The surface this nanobody covered, on the beta subunit of an aromatic-ring-hydroxylating dioxygenase from Pseudomonadota, was made mostly of strands and loops, with a hydrophobic patch bordered by charged side chains.

Target sequence: MSDLQRRVEALYTNYNISLDDLALDNWVNLFAENCLYRIVSRENWEAELPLSTMMCDSKGMLVDRVKGIQQTMMFAPRYCRRFISSLQITEITHDSISTRSSFLCIQTLNDEPSEVAFCGAAHDRLVEIEGELRIRQRVCVLDTEMIPNSLIYPL

Starting nanobody, numbered sequentially: QVQLQESGGGLVQAGGSLRLSCTTSGLTFSNSTLSWFRQAPGEEREFVGAIYGRSGITDYADSVKGRFTISRDNAKNTFYLQMNSLKTEDTAVYYCAATEVGPLGYPSSTIYWGQGTQVTVSS

The two are predicted to dock like this:
Amino acid sequence: MSDLQRRVEALYTNYNISLDDLALDNWVNLFAENCLYRIVSRENWEAELPLSTMMCDSKGMLVDRVKGIQQTMMFAPRYCRRFISSLQITEITHDSISTRSSFLCIQTLNDEPSEVAFCGAAHDRLVEIEGELRIRQRVCVLDTEMIPNSLIYPL
Amino acid sequence: QVQLQESGGGLVQAGGSLRLSCTTSGLTFSNSTLSWFRQAPGEEREFVGAIYGRSGITDYADSVKGRFTISRDNAKNTFYLQMNSLKTEDTAVYYCAATEVGPLGYPSSTIYWGQGTQVTVSS
């Protein structure tokens, strides 16, 4: 396994653990200062429409999302578990690394069975900043075309 | 009322260049996703590229990567499509489009469209 492959896998491990453990400040810091984070439906992705279910087009907006998540947790707690598979480095340029992966998010409400909340594919662009990999762009494509209006937690 | 107006279309030889402009009004321009689409006769409208609000990050369709560049001028509420190394396959009506991003990162479901400008690339 190449050193780059190992570093990329470590980034995604840290990504999922940070979200699952609600270490949200650490999650925000995985992004570059100039970044884009989008969640899109399969329908909009296939139609190539400029629509997103959710979009943060700056690190400041990610911080704002973190504050919203913390408020929501006070009223509707749940456990989220994220799984990533089929991680592939799809392109390497002089200034970026592109990846593709599959993701699954399981949600469990108190005293209820665990259920599949979201399933899809992520298309990411990573950059190296001061020796560390950071996310420049992440686009999560949800397989469902009927996305719940309660999509608050990051994927 | 939101308005988008394209300009700069025309006839150009293959291998040549054109720059399209889209002037906007009634938007919060710096917080908008600004896009270019195109439609050839008998085909569906296809994505060309976008520039995202605060980040300024750009995306392009594979068919135009390396040849087309999107830029913007926030002071003029205008964004551009620089088209280089044009091919006959680039012949289409080009549309600019915009969506606004609301609080908490939920964008508007409304896409605002321009009226379109014709680009014709002759061999």
């Amino acid at each position: 396994m190449s050193d780059l492959q190992r570093r990329v896998e470590a980034l995604y491990t840290n990504y999922n653990i940070s979200l699952d453990d609600l270490a949200l400040d650490n999650w925000v810091n995985l992004f570059a200062e100039n970044c884009l984070y989008r969640i899109v439906s399969r329908e909009n992705w296939e139609a190539e429409l400029p629509l997103s279910t959710m979009m943060c087009d700056s690190k400041g907006m990610l911080v704002d999302r973190v504050k919203g998540i913390q408020q929501t947790m006070m009223f509707a707690p749940r456990y989220c578990r994220r799984f990533i598979s089929s991680l592939q480095i799809t392109e390497i340029t002089h200034d970026s690394i592109s990846t593709r992966s599959s993701f699954l998010c399981i949600q469990t409400l108190n005293d209820e069975p665990s259920e599949v909340a979201f399933c899809g594919a992520a298309h990411d662009r990573l950059v190296e900043i001061e020796g560390e990999l950071r996310i420049r762009q992440r686009v999560c494509v949800l397989d469902t075309e009927m996305i719940p209006n309660s999509l608050i937690y990051p994927l | 009322q939101v308005q988008l107006q394209e300009s700069g279309g025309g006839l150009v030889q293959a291998g040549g260049s054109l720059r399209l402009s889209c002037t906007t009004s009634g938007l919060t321009f710096s917080n908008s996703t600004l896009s270019w689409f195109r439609q050839a006769p008998g085909e569906e409208r296809e994505f060309v590229g976008a520039i995202y609000g605060r980040s300024g990050i750009t995306d392009y369709a594979d068919s135009v990567k390396g040849r087309f560049t999107i830029s913007r001028d926030n002071a003029k509420n205008t964004f551009y499509l620089q088209m280089n190394s044009l091919k006959t396959e680039d012949t289409a009506v080009y549309y600019c489009a915009a969506t606004e991003v609301g609080p908490l990162g939920y964008p508007s479901s409304t896409i605002y469209w321009g009226q379109g400008t014709q680009v014709t690339v002759s061999s």

The binder's CDR2 lay against target Leu36, Arg38 and Asp57, while CDR3 followed the target from Pro50 to Met55. Binder Asp59 formed a salt bridge with target Arg125 and a hydrogen bond with Gln137. All structures and binding effects here are model predictions, not experimental findings.

## Step 1: V101R

The predicted call for V101R was reduced binding. Val101 in CDR3 had packed against target Met55, and the variant could not be placed reliably. A long, charged side chain probably suited this greasy spot poorly.

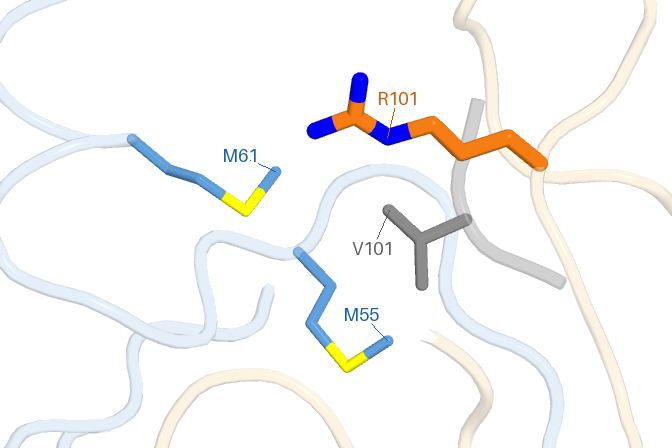
V101R overlaid on the earlier pose near target Met55 and Met61, with the old side chain gray, the new one orange and target residues blue. Dashes in these pictures mark polar contacts in a single prediction; the text counts only contacts that most of the models share.

## Step 2: Y52R and R54S

With Y52R and R54S, predicted affinity sank below the starting design's. In CDR2, Tyr52 had packed against target Leu36, Arg38 and Met55 and hydrogen-bonded to Arg38, while Arg54 had rested on target Asp57. No dependable pose emerged, and either mutation could have been responsible.

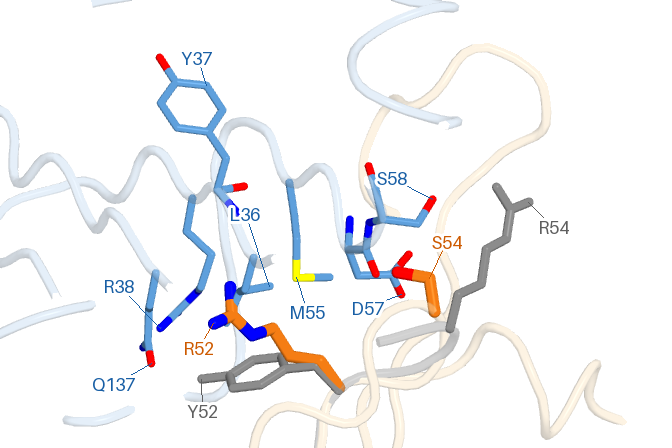
Y52R and R54S overlaid on the earlier pose near target Leu36, Arg38, Met55 and Asp57.

## Step 3: Y106I

With Y106I in place, the binder was predicted to underperform the starting design. Tyr106 in CDR3 had packed against target Met54 and Arg65, hydrogen-bonding to Arg65 and the Leu151 backbone. Isoleucine's side chain cannot form such bonds, though the uncertain pose left the cause open.

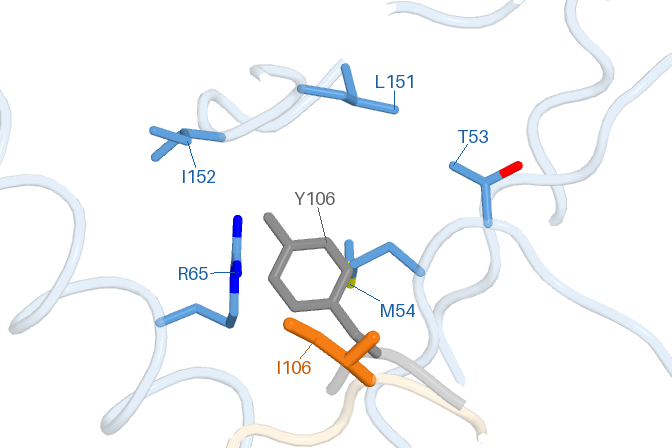
Y106I overlaid on the earlier pose near target Met54, Arg65 and Leu151.

## Step 4: S55Q

The model's call on S55Q was weaker binding. Ser55 in CDR2 had sat against target Asp57, making backbone hydrogen bonds with it and Asn34. The variant had no clear placement, perhaps because such a close approach left little room for glutamine.

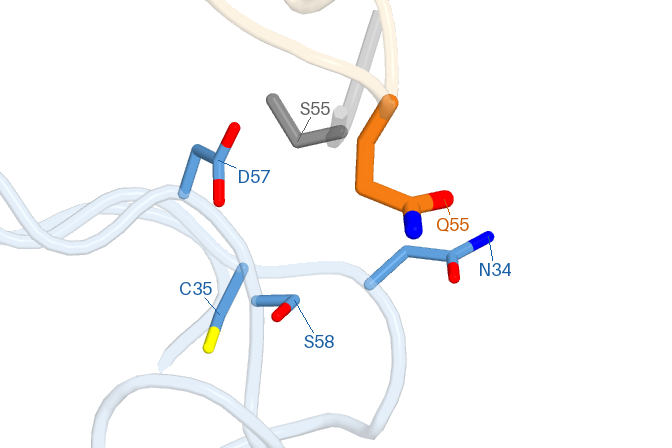
S55Q beside target Asn34 and Asp57.

## Step 5: Y52K

The Y52K variant's predicted affinity fell below the starting design's, and its pose was unresolved. Like arginine earlier, lysine replaced the binder's aromatic ring with a positive charge near target Arg38. Poorer packing and repulsion were both plausible causes.

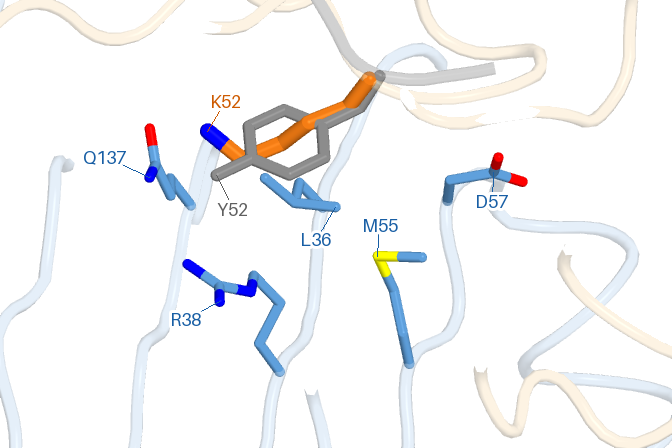
Y52K overlaid on the earlier pose near target Leu36, Arg38 and Met55.

## Step 6: T33V and Y106P

Carrying T33V and Y106P, the binder appeared in the model to trail the starting design. Thr33 in CDR1 had only grazed target Met55. Proline removed the binder's Tyr106 ring and constrained CDR3, but no trustworthy pose resulted, and the two effects could not be separated.

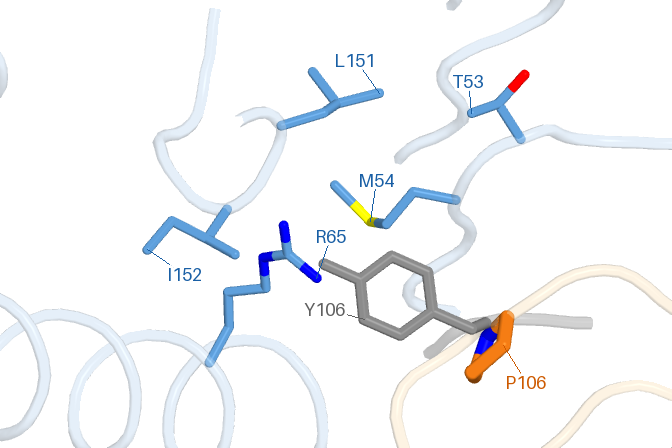
Y106P near target Met54, Arg65 and Leu151.

## Step 7: Y106E

The predicted call for Y106E was enhanced binding, making this the best design so far. Glu106 gave up the tyrosine's contacts and merely brushed target Thr53, while binder Pro107 stopped packing against target Ser52 and Met54. Target Arg65 might have favored a negative charge nearby, but no salt bridge appeared, and the contacts did not explain the gain.

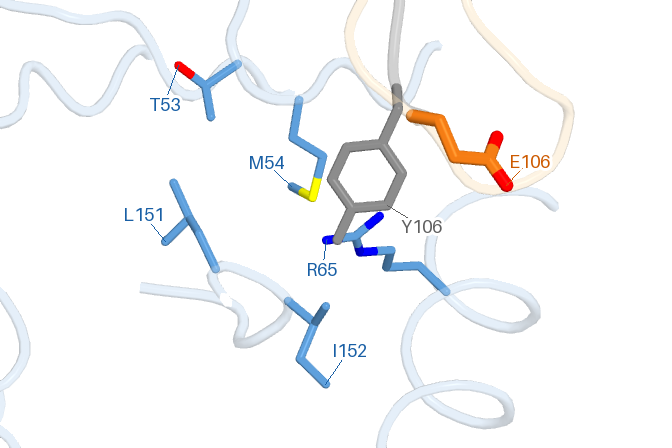
Y106E near target Thr53, Met54 and Arg65.

## Step 8: I57M

The I57M variant's predicted affinity dropped far below that of the best design so far. Ile57 in CDR2 had nestled against target Cys35, Leu36 and Arg136, and methionine yielded no convincing pose. Both are hydrophobic, so isoleucine's compact, branched shape probably mattered.

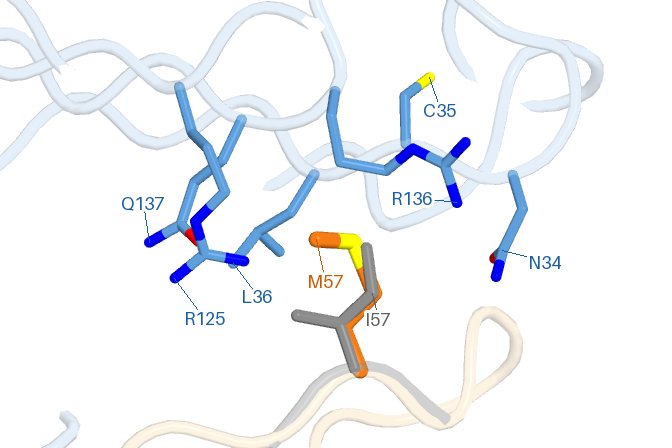
I57M beside target Cys35, Leu36 and Arg136.

## Step 9: V101M and I111L

With V101M and I111L, the binder was predicted to outbind the best design so far, and both joined Y106E. Met101 kept the valine's contact with target Met55 and reached Asp57 and Met61, while Leu111 in CDR3 packed on target Pro50 and Leu51 as isoleucine had.

Binder Phe37, Tyr52 and Arg54 gained packing on target Leu49, Pro50 and Asp57, respectively. Binder Thr99 lost its hydrogen bond to the Pro50 backbone, and binder Leu104 left target Asp64. Broader hydrophobic contact may have helped, but neither mutation could be credited alone.

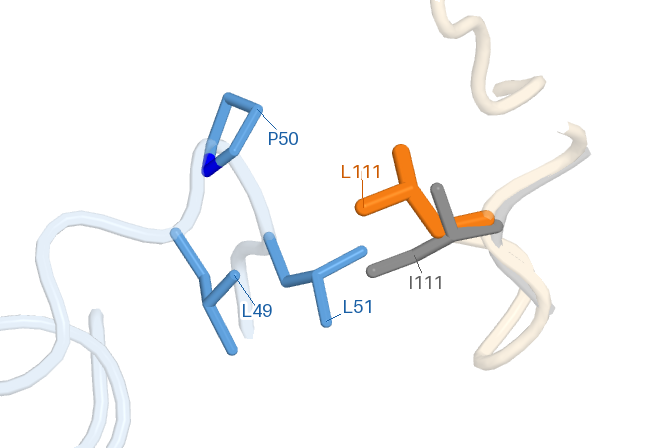
I111L beside target Leu49, Pro50 and Leu51.

## Step 10: M101R

The prediction for M101R was sharply reduced binding, with no settled pose. Arginine might have paired with target Asp57, but binder Met101 had also lain against target Met55 and Met61. As in step 1, a charge seemed unwelcome beside these methionines.

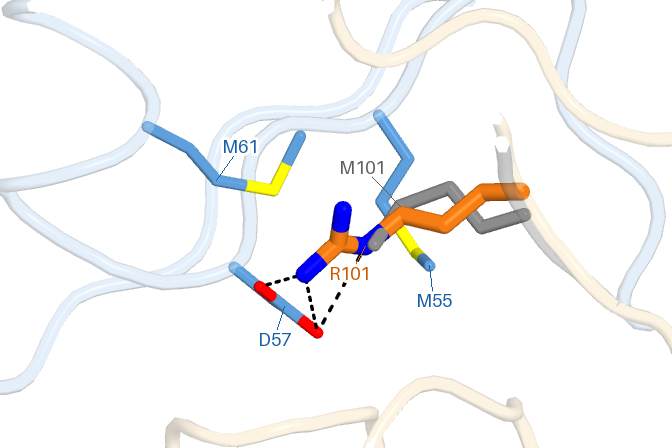
M101R near target Met55, Asp57 and Met61.

## Step 11: P103L

The P103L variant's computed affinity sank far below that of the best design so far. Pro103 had made only glancing contact with target Met61, too little to explain the loss. The variant's placement was uncertain, and proline's rigid ring may have been shaping CDR3.

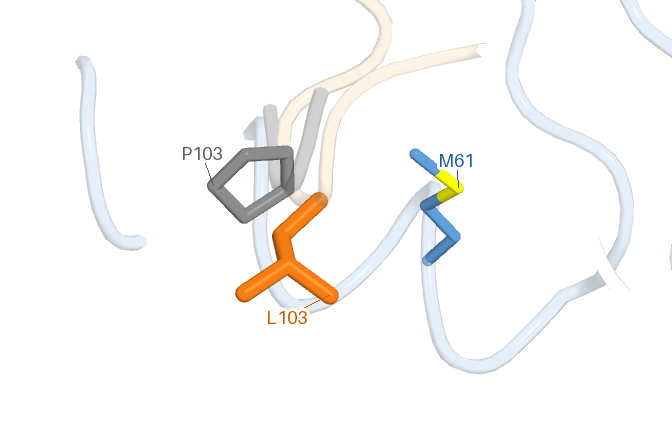
P103L near target Met61.

## Step 12: I57M

With I57M in the updated binder, the model again had it falling far short of the best design so far. The fit of binder Ile57 against target Cys35, Leu36 and Arg136 gave way to an unreliable pose, reinforcing the inference about shape.

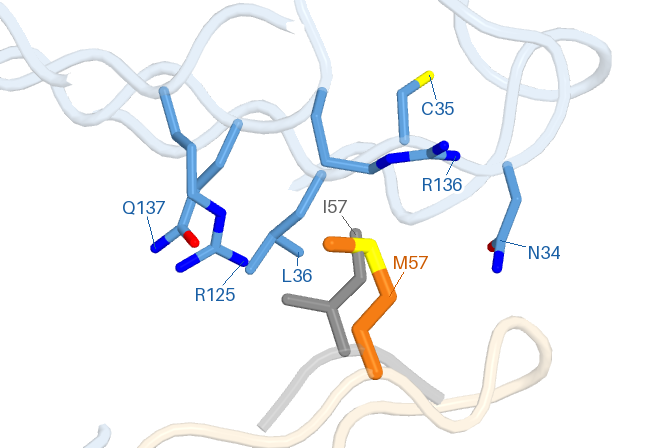
I57M among target Cys35, Leu36, Arg125 and Arg136.

## Step 13: S30D

The predicted call for S30D was reduced binding. Neither serine nor aspartate at this CDR1 position touched the target steadily. Yet binder Arg54 lost its packing and salt bridge with target Asp57, and binder Met101 lost contact there too. The added negative charge may have drawn Arg54 away.

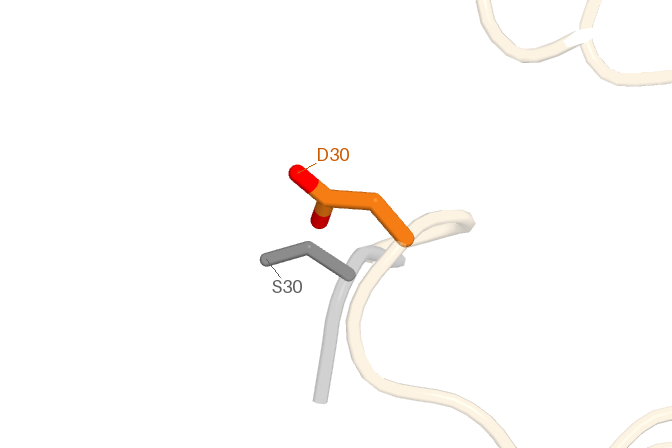
S30D, with no target residue close enough to draw.

## Step 14: S55Y

The S55Y variant's predicted affinity lay far below that of the best design so far, and no credible pose was found. Like glutamine, tyrosine probably crowded the spot where binder Ser55 had made backbone hydrogen bonds with target Asn34 and Asp57.

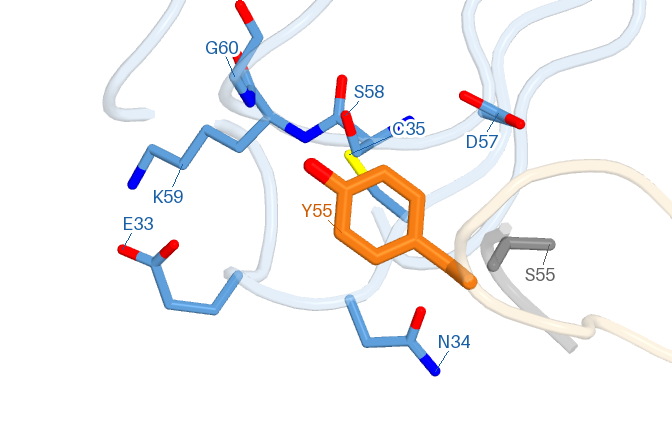
S55Y overlaid on the earlier pose near target Asn34, Asp57 and Ser58.

## Step 15: P107G

With P107G in place, the binder was predicted to outbind the best design so far by a wide margin, and the mutation was kept. By this point, Pro107 in CDR3 had been packing against target Ser52, Thr53 and Met54. Gly107 instead made a backbone-to-backbone hydrogen bond with Thr53, while binder Met101 slipped off target Asp57. Glycine is flexible and has the backbone NH that proline lacks, which probably helped the loop pair with the target strand.

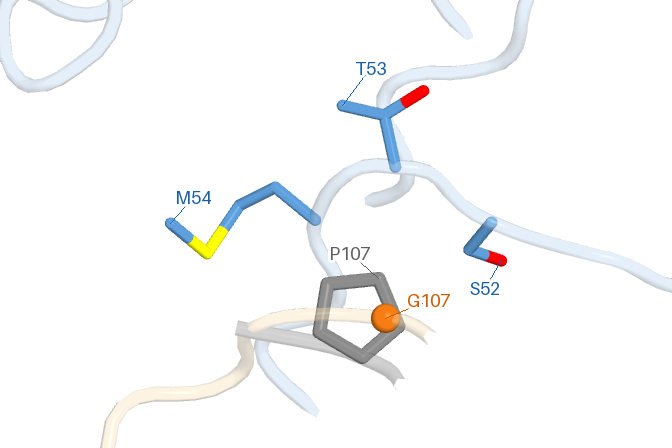
P107G beside target Ser52, Thr53 and Met54.

## Step 16: E106D

The model's call on E106D was much weaker binding than the best design so far. Binder Glu106 had brushed target Thr53, and the shorter aspartate brushed Thr53 and Asn149. Elsewhere, binder Asp59 lost its salt bridge to target Arg125 and its hydrogen bond to Gln137. The binder may have shifted, and negative charge alone seemed insufficient at position 106.

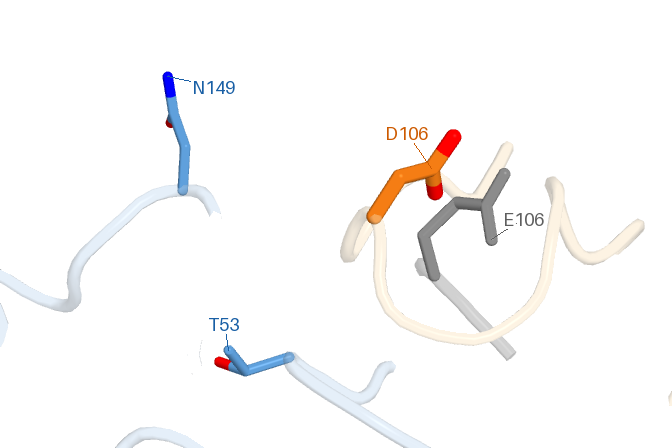
E106D near target Thr53 and Asn149.

## What this target wants

The best design overall came from step 15. It carried V101M, Y106E, P107G and I111L, and had a confidently modelled interface and far better predicted binding than the start.

Final sequence: QVQLQESGGGLVQAGGSLRLSCTTSGLTFSNSTLSWFRQAPGEEREFVGAIYGRSGITDYADSVKGRFTISRDNAKNTFYLQMNSLKTEDTAVYYCAATEMGPLGEGSSTLYWGQGTQVTVSS

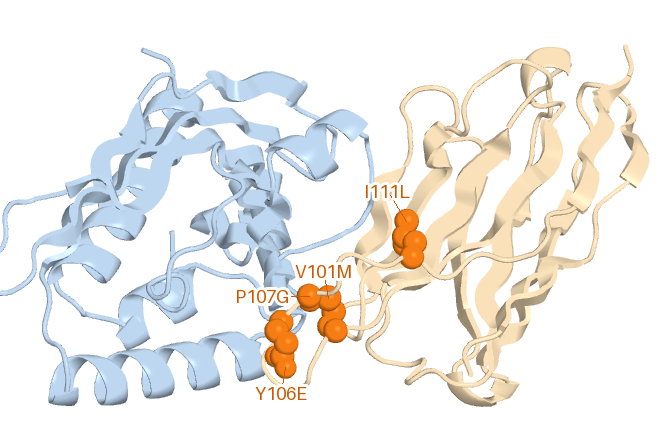
The final complex, with the target pale blue, the binder pale orange and side chains that differ from the start as orange spheres.

In the binder's CDR2, the predictions favored aromatic Tyr52 against target Leu36, Arg38 and Met55, small Ser55 beside target Asn34 and Asp57, and branched Ile57 against target Cys35, Leu36 and Arg136. They also favored preserving two salt bridges, binder Arg54 to target Asp57 and binder Asp59 to target Arg125.

In CDR3, they favored uncharged, hydrophobic side chains, with Met101 on target Met54 and Met55, and Leu111 on target Pro50 and Leu51, beside framework Phe37 and Phe47. Binder Gly105 and Gly107 paired their backbones with target Met55 and Thr53. Glutamate was preferred at binder position 106, for reasons the contacts left unclear.

The changes to avoid in the binder, by these predictions, were positive charge at 52 or 101, bulk at 55, methionine at 57, leucine at 103, isoleucine at 106, and aspartate at 30 or 106.